# Nanobody edits against methylmalonyl-CoA epimerase

Target, methylmalonyl-CoA epimerase from Bacteroidota: MRKIEHLGIAVKDLGKSNELFSRLFGQEAYKVEKVEGEAVVTSFFQIGDVKIELLEAASEDSAIAKFIDKRSEGIHHVAFAVDDIYAEMDRLKKEGFELLNDIPKRGADHKLVVFLHPRSTNGVLVELCQDMGGGSSIK

Starting nanobody, numbered sequentially along the chain: EVQLVESGGGLVQPGRSLTLSCAASGFDASDYPNGWYRQAPGKQRELVAAIDGDLAALADSVKGRFTISRDNAKNSIYLQMNSLRPEDTALYYCAAEEHIDFKIYWGQGTQVTVSS

Modelled complex:
């Protein structure tokens, strides 16, 4: 693992939370992206080398909707950048961690992602993410 | 009803190429992460290639030799296998995984045998 890539924060109303967190950080969200596979809409703030992602459920089936229903708004997950998601998945399975998804899937911001089951990590939802270098991104 | 049907396996000489195809029905494969797995005799099933949208990842053992792709119009996933080696001999499975519930749908497998 190279670094903390982002914190994901579950929110009920992205518009209200964008305004709130913009005042907190003294800057506006630099991007809003709909992540169809995860049924969420995500706002992005860059705080130093770490992103803050505000996540609003796009449907009741979303993991974010389920999280809010059970725990209300709050920190949903922490994400760590990895250079080779395949190698990290294999290494972590051998170390006894449980993966939630077995096939790396598309997350926000042009990344492949895998989640660890929180029961393997003291109740913390951990994401591994690999930057795939999108078409407009260089090398 | 979700179905995945693999085809294109066979017996080939080392250094040759094969293309595996996976036809999906009962769902839109483009809505899911898809993978190709393989299982050699006496070994555990391993994921060798994954694709979701325009993003793809391959296991180190096949990087530079295999390519995964998807044709959304045909609802099909492909594994192009070049420079085949005897250690690539395995039963190859197509898979699709739900984003939220993580249920995996499997094909029946297609045999690839690389031998002189």
């Amino acid at each position: 693992m190279r670094k903390i890539e982002h914190l994901g924060i579950a929110v009920k109303d992205l518009g209200k939370s964008n305004e709130l967190f913009s005042r907190l950080f003294g800057q506006e969200a630099y991007k809003v992206e709909k992540v169809e596979g995860e049924a969420v809409v995500t706002s992005f703030f860059q705080i130093g080398d770490v992103k803050i992602e505000l996540l609003e459920a796009a449907s009741e089936d979303s993991a974010i909707a389920k999280f809010i229903d059970k725990r209300s708004e709050g920190i949903h997950h922490v994400a760590f950048a990895v250079d080779d998601i395949y190698a990290e998945m294999d290494r972590l399975k051998k170390e006894g961690f449980e993966l939630l998804n077995d096939i790396p899937k598309r997350g926000a911001d042009h990344k492949l992602v895998v989640f660890l089951h929180p029961r393997s990590t003291n109740g913390v939802l951990v994401e591994l993410c690999q930057d795939m270098g999108g078409g407009s991104s260089i090398k | 009803e979700v179905q995945l049907v693999e085809s294109g396996g066979g017996l080939v000489q080392p250094g040759r190429s094969l293309t595996l195809s996976c036809a999906a029905s009962g769902f839109d494969a483009s809505d899911y992460p898809n993978g190709w797995y393989r299982q050699a005799p006496g070994k555990q099933r391993e994921l060798v290639a994954a694709i979701d949208g325009d993003l793809a990842a391959l296991a180190d053992s096949v990087k530079g030799r295999f390519t995964i792709s998807r044709d959304n119009a045909k609802n099909s996933i492909y594994l192009q296998m070049n420079s085949l080696r005897p250690e690539d001999t395995a039963l190859y499975y197509c898979a699709a995984e739900e984003h939220i519930d993580f249920k995996i749908y499997w094909g029946q497998g297609t045999q690839v045998t690389v031998s002189s």

All structures and binding effects here are computed, and would need experiments to confirm them.

## Step 1: Glu97Gln

Glu97Gln in CDR3 makes predicted binding stronger. The glutamate hydrogen-bonds to the backbone of target Asp102 and Ile103, but holds its negative charge close to that of Asp102. Glutamine keeps those bonds and adds packing and another hydrogen bond with Asp102, so the gain probably comes from replacing repulsion with a polar contact. This design becomes the template, the running best on which further edits are made.

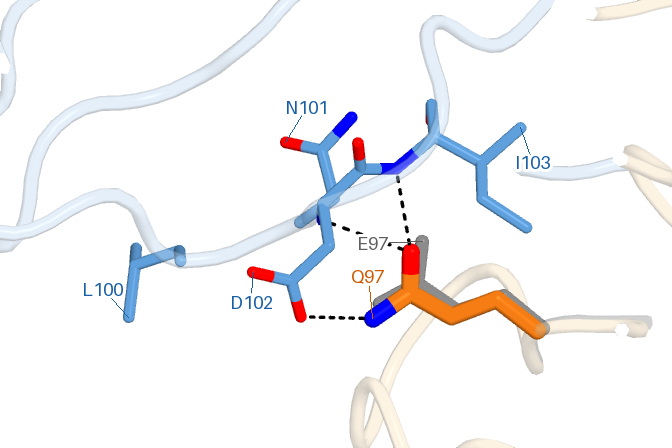
Glu97Gln, with the old side chain in gray, the new one in orange and target Leu100, Asn101, Asp102 and Ile103 in blue. Only one of the repeated predictions is pictured each time, with dashes for its possible hydrogen bonds; the discussion ignores those that don't recur across predictions.

## Step 2: Asp54Tyr/Leu55Glu

The CDR2 pair Asp54Tyr/Leu55Glu is inferior by the score and is dropped. Binder Asp54 forms a salt bridge with target Arg106, whereas tyrosine finds no lasting partner. Binder Leu55 rests against target Arg106, His110, Lys111, Leu112 and Met132; glutamate keeps only the last two, adding a hydrogen bond to the backbone of target Gly133. Either the lost ion pair or the reduced packing could be responsible.

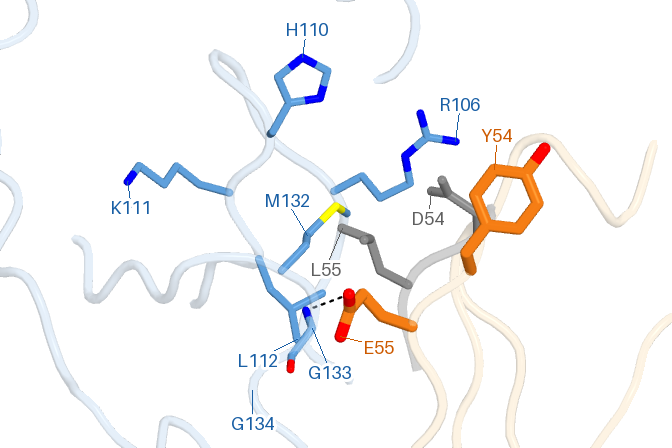
Asp54Tyr/Leu55Glu with target Arg106, His110, Lys111, Leu112, Met132 and Gly133.

## Step 3: Asp52Ser

Asp52Ser in CDR2 leaves predicted binding about the same, and the template stands. Like aspartate, serine lies against target Lys105 and Arg106 and hydrogen-bonds to the Arg106 backbone. A negative charge therefore seems dispensable here, despite the basic neighbors.

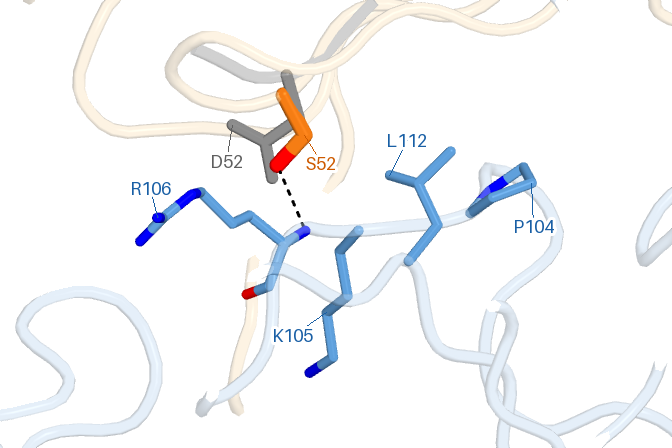
Asp52Ser beside target Pro104, Lys105, Arg106 and Leu112.

## Step 4: Ala57Ser

Ala57Ser in CDR2 is superior by the score and enters the template. Alanine only packs against target Tyr86, while serine also hydrogen-bonds to it through both side chain and backbone, a likely source of the gain. Elsewhere, binder Tyr37 gains a bond to the backbone of target Asp102 and binder Leu47 reaches target Pro104, although some packing on target Lys105 and Lys111 is lost.

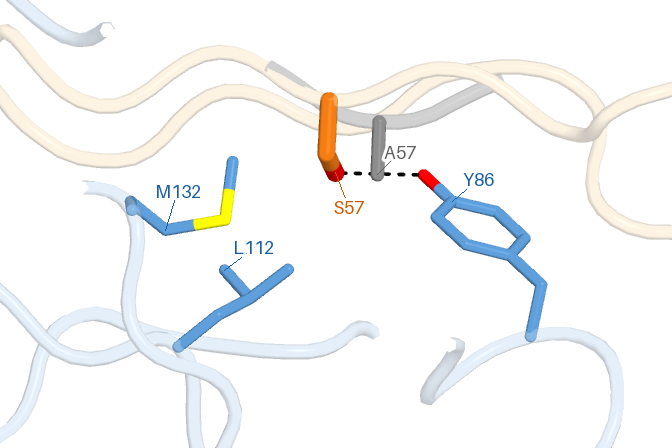
Ala57Ser with target Tyr86, Leu112 and Met132.

## Step 5: Pro33Ala/Ile104Leu

With Pro33Ala/Ile104Leu, predicted binding is stronger, and both edits are carried forward. In CDR1, alanine meets target Ile103 and Lys105 just as proline does. In CDR3, leucine covers target Asp102 and Ile103, where the template's isoleucine reaches only Ile103. Binder Leu55 and His99 also regain their packing on target Lys111 and Lys105, respectively. The loops may settle more snugly, but neither edit can be credited alone.

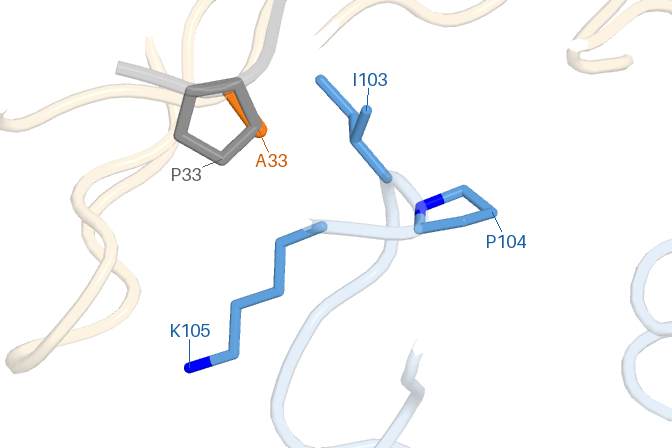
Pro33Ala beside target Ile103, Pro104 and Lys105.

## Step 6: His99Tyr

His99Tyr in CDR3 gives weaker predicted binding, so histidine stays. Both rings lie against target Gly37 and Lys105, but only histidine hydrogen-bonds to the Gly37 backbone. The longer tyrosine probably cannot place its donor group in the same spot.

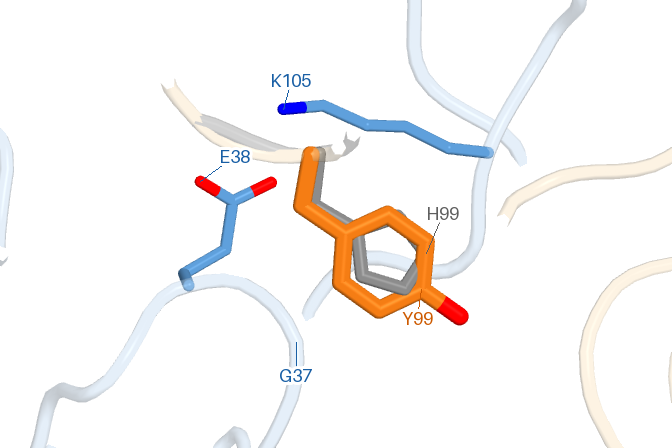
His99Tyr with target Gly37, Glu38 and Lys105.

## Step 7: Ala96Val/Gln97Gly

Ala96Val/Gln97Gly in CDR3 is far inferior by the score and is discarded. The variant has no reliably modelled binding position, so only the old contacts offer clues. Glycine removes the side chain that bonds to target Asp102 and Ile103, while valine adds bulk where alanine just grazes Ile103. Either could upset the fit.

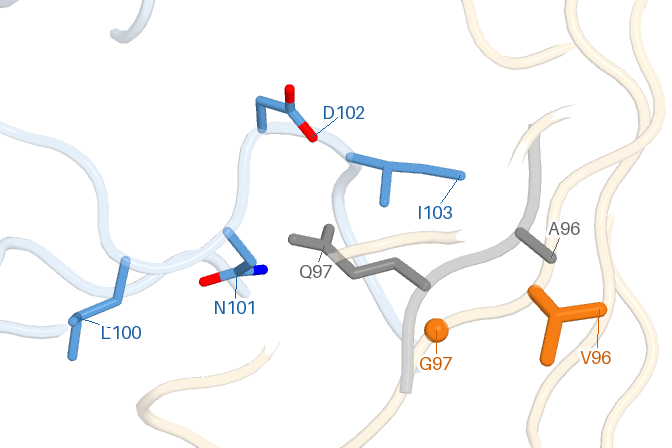
Ala96Val/Gln97Gly with target Leu100, Asn101, Asp102 and Ile103.

## Step 8: Ala59Phe/Ile100Thr

Predicted binding is weaker with Ala59Phe/Ile100Thr, and the template is unchanged. Phenylalanine in CDR2 contacts target Tyr86, as alanine already does. In CDR3, isoleucine brushes target Gly37 to Ala39, Asp61 to Ala63 and Lys66, while the smaller threonine skims only Gly37 and Asp61. These modest differences do not reveal which edit is costly.

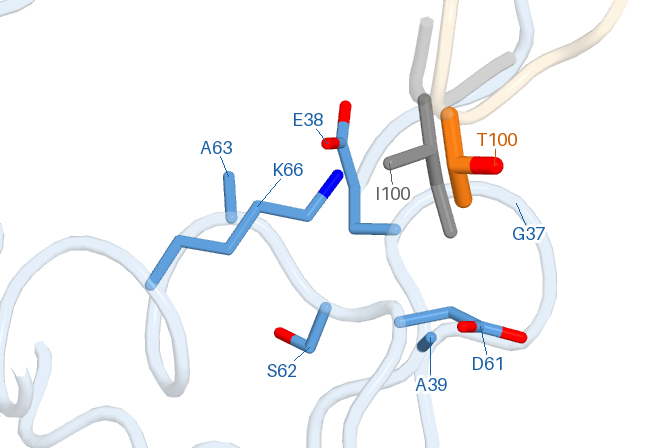
Ile100Thr among target Gly37 to Ala39, Asp61 to Ala63 and Lys66.

## Step 9: Ala59Tyr

Ala59Tyr is about level with the template by the score and is not adopted. Tyrosine keeps the contact with target Tyr86 and adds a hydrogen bond to target Asp90. There appears to be room for a ring, but the new bond may do little more than replace one with water.

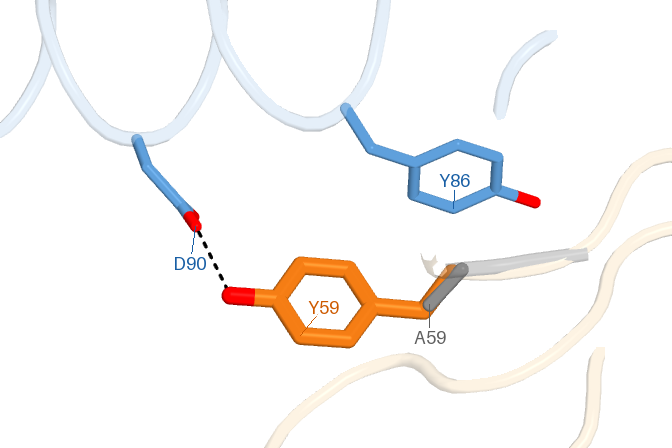
Ala59Tyr beside target Tyr86 and Asp90.

## Step 10: Asn34Gln

Asn34Gln in CDR1 makes no appreciable difference to predicted binding, and asparagine is retained. Both amides make only glancing contact with target Ile103, so the extra length finds nothing new to hold.

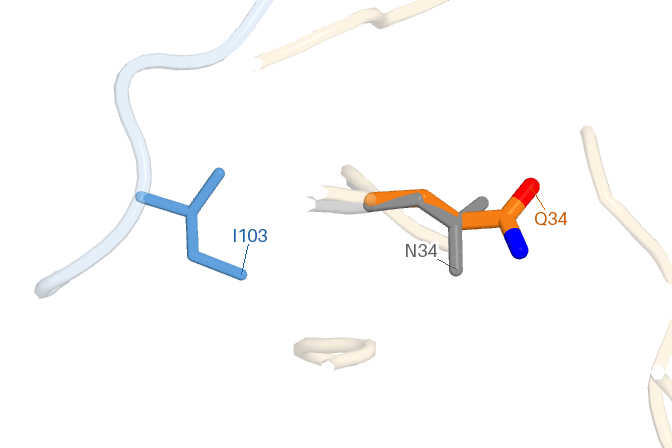
Asn34Gln with target Ile103.

## Step 11: Gly35Ser

Gly35Ser in CDR1 makes predicted binding much weaker and is dropped. Glycine scarcely contacts target Ile103, and the variant cannot be placed on the target with confidence, so the contacts do not explain the loss. Possibly there is no room for a side chain here.

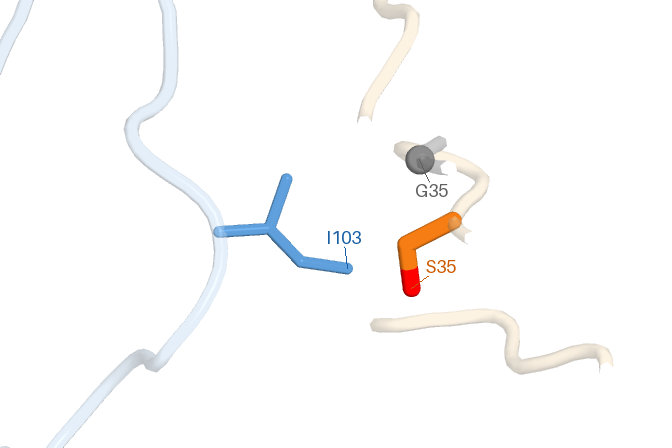
Gly35Ser with target Ile103.

## Step 12: Asp52Glu

By the score, Asp52Glu is far inferior, so aspartate stays. Glutamate preserves the charge and the bond to the backbone of target Arg106, but no longer packs against target Lys105. Binder His99 also loses its packing on that lysine, and binder Leu55 leaves target Lys111. The longer side chain may push the neighboring loops out of position.

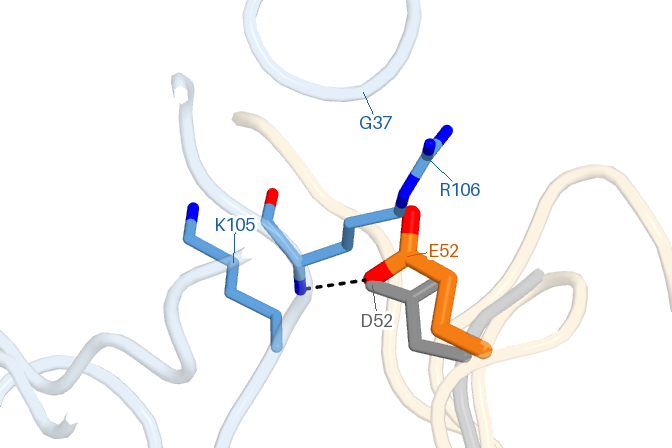
Asp52Glu with target Gly37, Lys105 and Arg106.

## Step 13: Leu104Lys

Leu104Lys yields much weaker predicted binding and is not kept. Lysine forms a salt bridge with target Asp102 but gives up leucine's packing on Asp102 and Ile103. Binder Ala33, Tyr37 and Leu47 also lose contacts along target Asp102 to Pro104, while new contacts appear at target Ile138. This suggests a shifted interface in which an ion pair fails to repay the lost close fit.

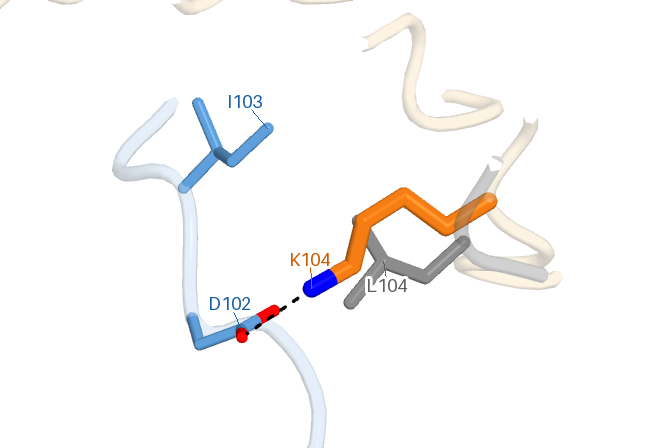
Leu104Lys beside target Asp102 and Ile103.

## Step 14: Asp52Asn

Asp52Asn is far inferior by the score, and the template stands. Asparagine still touches target Arg106 but loses the bond to its backbone and the packing on target Lys105. Binder Ala33 and Leu55 lose packing too. Since serine is tolerated and glutamate is not, precise hydrogen-bond geometry and contact with Lys105 are likelier explanations than charge.

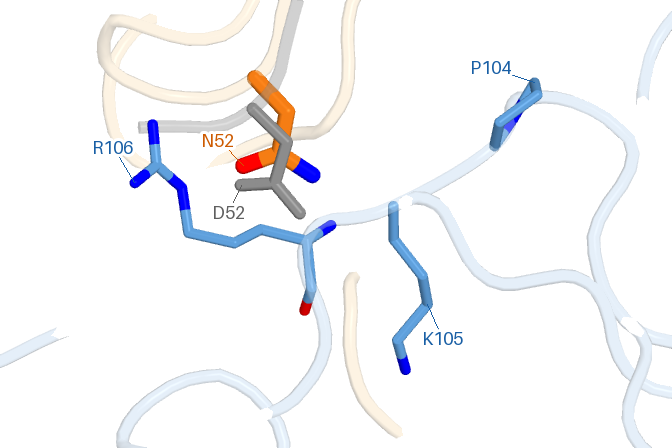
Asp52Asn with target Pro104, Lys105 and Arg106.

## Step 15: Ala33Ser/Gln97Glu

With Ala33Ser/Gln97Glu, predicted binding is much weaker, and neither edit is kept. No dependable model of the complex emerges. Glutamate presumably restores the repulsion with target Asp102, while serine brings a hydroxyl to where alanine meets target Ile103 and Lys105. Their contributions cannot be separated.

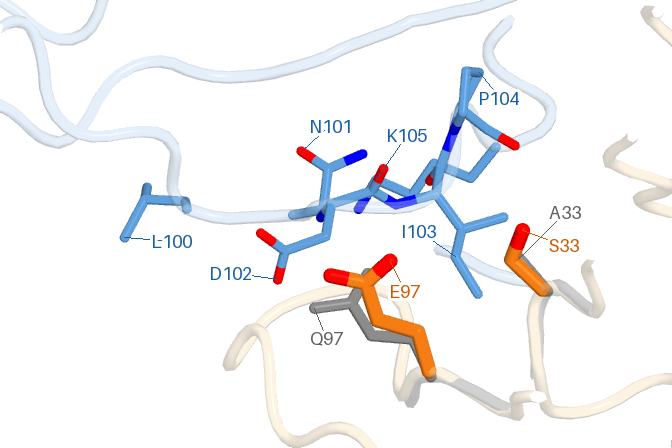
Ala33Ser/Gln97Glu laid onto the template's pose, with target Leu100 through Lys105.

## Step 16: Ile100Arg/Asp101Thr

Ile100Arg/Asp101Thr in CDR3 roughly ties with the template by the score and is not adopted. Arginine replaces isoleucine's light contacts with a salt bridge to target Asp61 and a hydrogen bond to the backbone of target Gly37. Threonine, however, forfeits aspartate's salt bridge to target Lys66. The gain and loss may cancel.

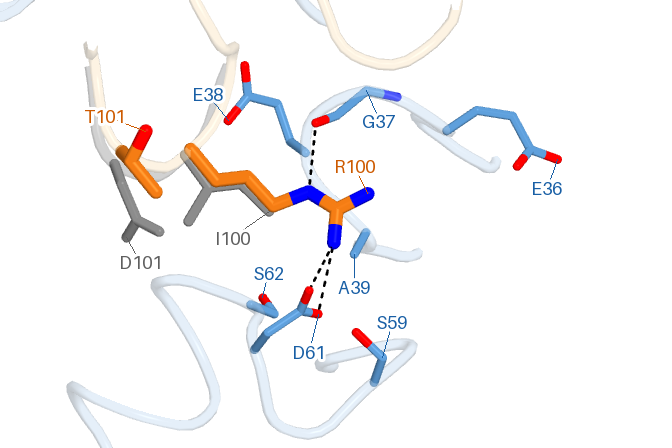
Ile100Arg/Asp101Thr with target Glu36 to Ala39, Ser59, Asp61 and Ser62.

## Step 17: Ser57Phe/Leu104Thr

Ser57Phe/Leu104Thr leaves predicted binding much weaker and is discarded. Phenylalanine packs against target Ile85, Tyr86 and Leu112 but lacks serine's hydrogen bonds to Tyr86. Threonine hardly reaches target Asp102 and loses leucine's contact with target Ile103. Both patches are disturbed, so either edit could account for the drop.

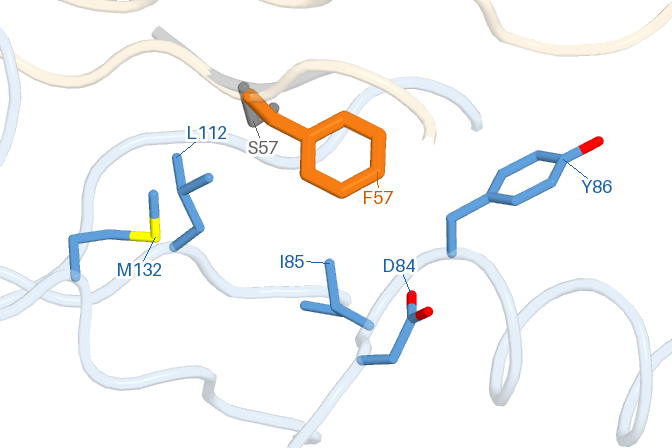
Ser57Phe with target Asp84, Ile85, Tyr86, Leu112 and Met132.

## Pro33Ala/Ala57Ser/Glu97Gln/Ile104Leu

The best design overall is the template from step 5, which combines these four edits. It is far superior to the starting nanobody by the score, and its interface is predicted with confidence.

Final sequence: EVQLVESGGGLVQPGRSLTLSCAASGFDASDYANGWYRQAPGKQRELVAAIDGDLASLADSVKGRFTISRDNAKNSIYLQMNSLRPEDTALYYCAAQEHIDFKLYWGQGTQVTVSS

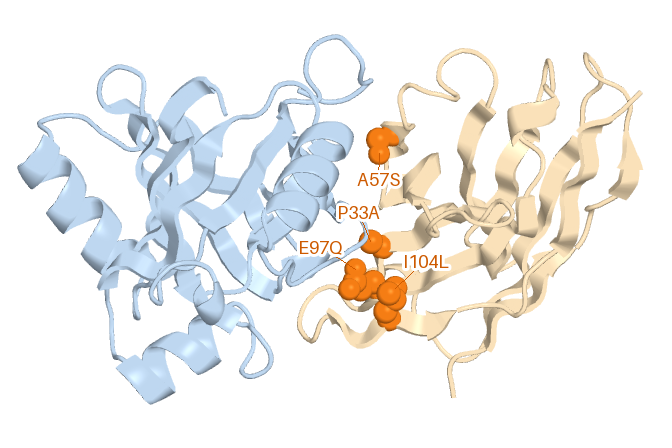
The final complex, with the target pale blue, the binder pale orange and the side chains that differ from the start as orange spheres.

## What this target wants from a binder

The predictions favor a close fit along target Asn101 to Arg106. Binder position 97 does best with a neutral amide that can bond to target Asp102 and the nearby backbone. Nonpolar packing supports it, from binder Tyr37 and from Ala33 and Leu104, which were favored as a pair. Binder position 52 suits a short polar side chain, aspartate or serine, that bonds to the backbone of target Arg106 while touching Lys105.

At target Tyr86, the predictions favor a small hydroxyl at binder position 57. They also favor keeping binder His99 against target Gly37, and the binder's Asp54 and Leu55 together around target Arg106 and Leu112. Binder positions 34, 59, 100 and 101 accept some changes without predicted benefit.

The predictions argue against an acid at binder position 97, lysine at 104, glutamate or asparagine at 52, tyrosine at 99 and even a small serine in place of Gly35. A new salt bridge or hydrogen bond is not enough by itself: the favored edits add contacts while largely preserving the existing fit.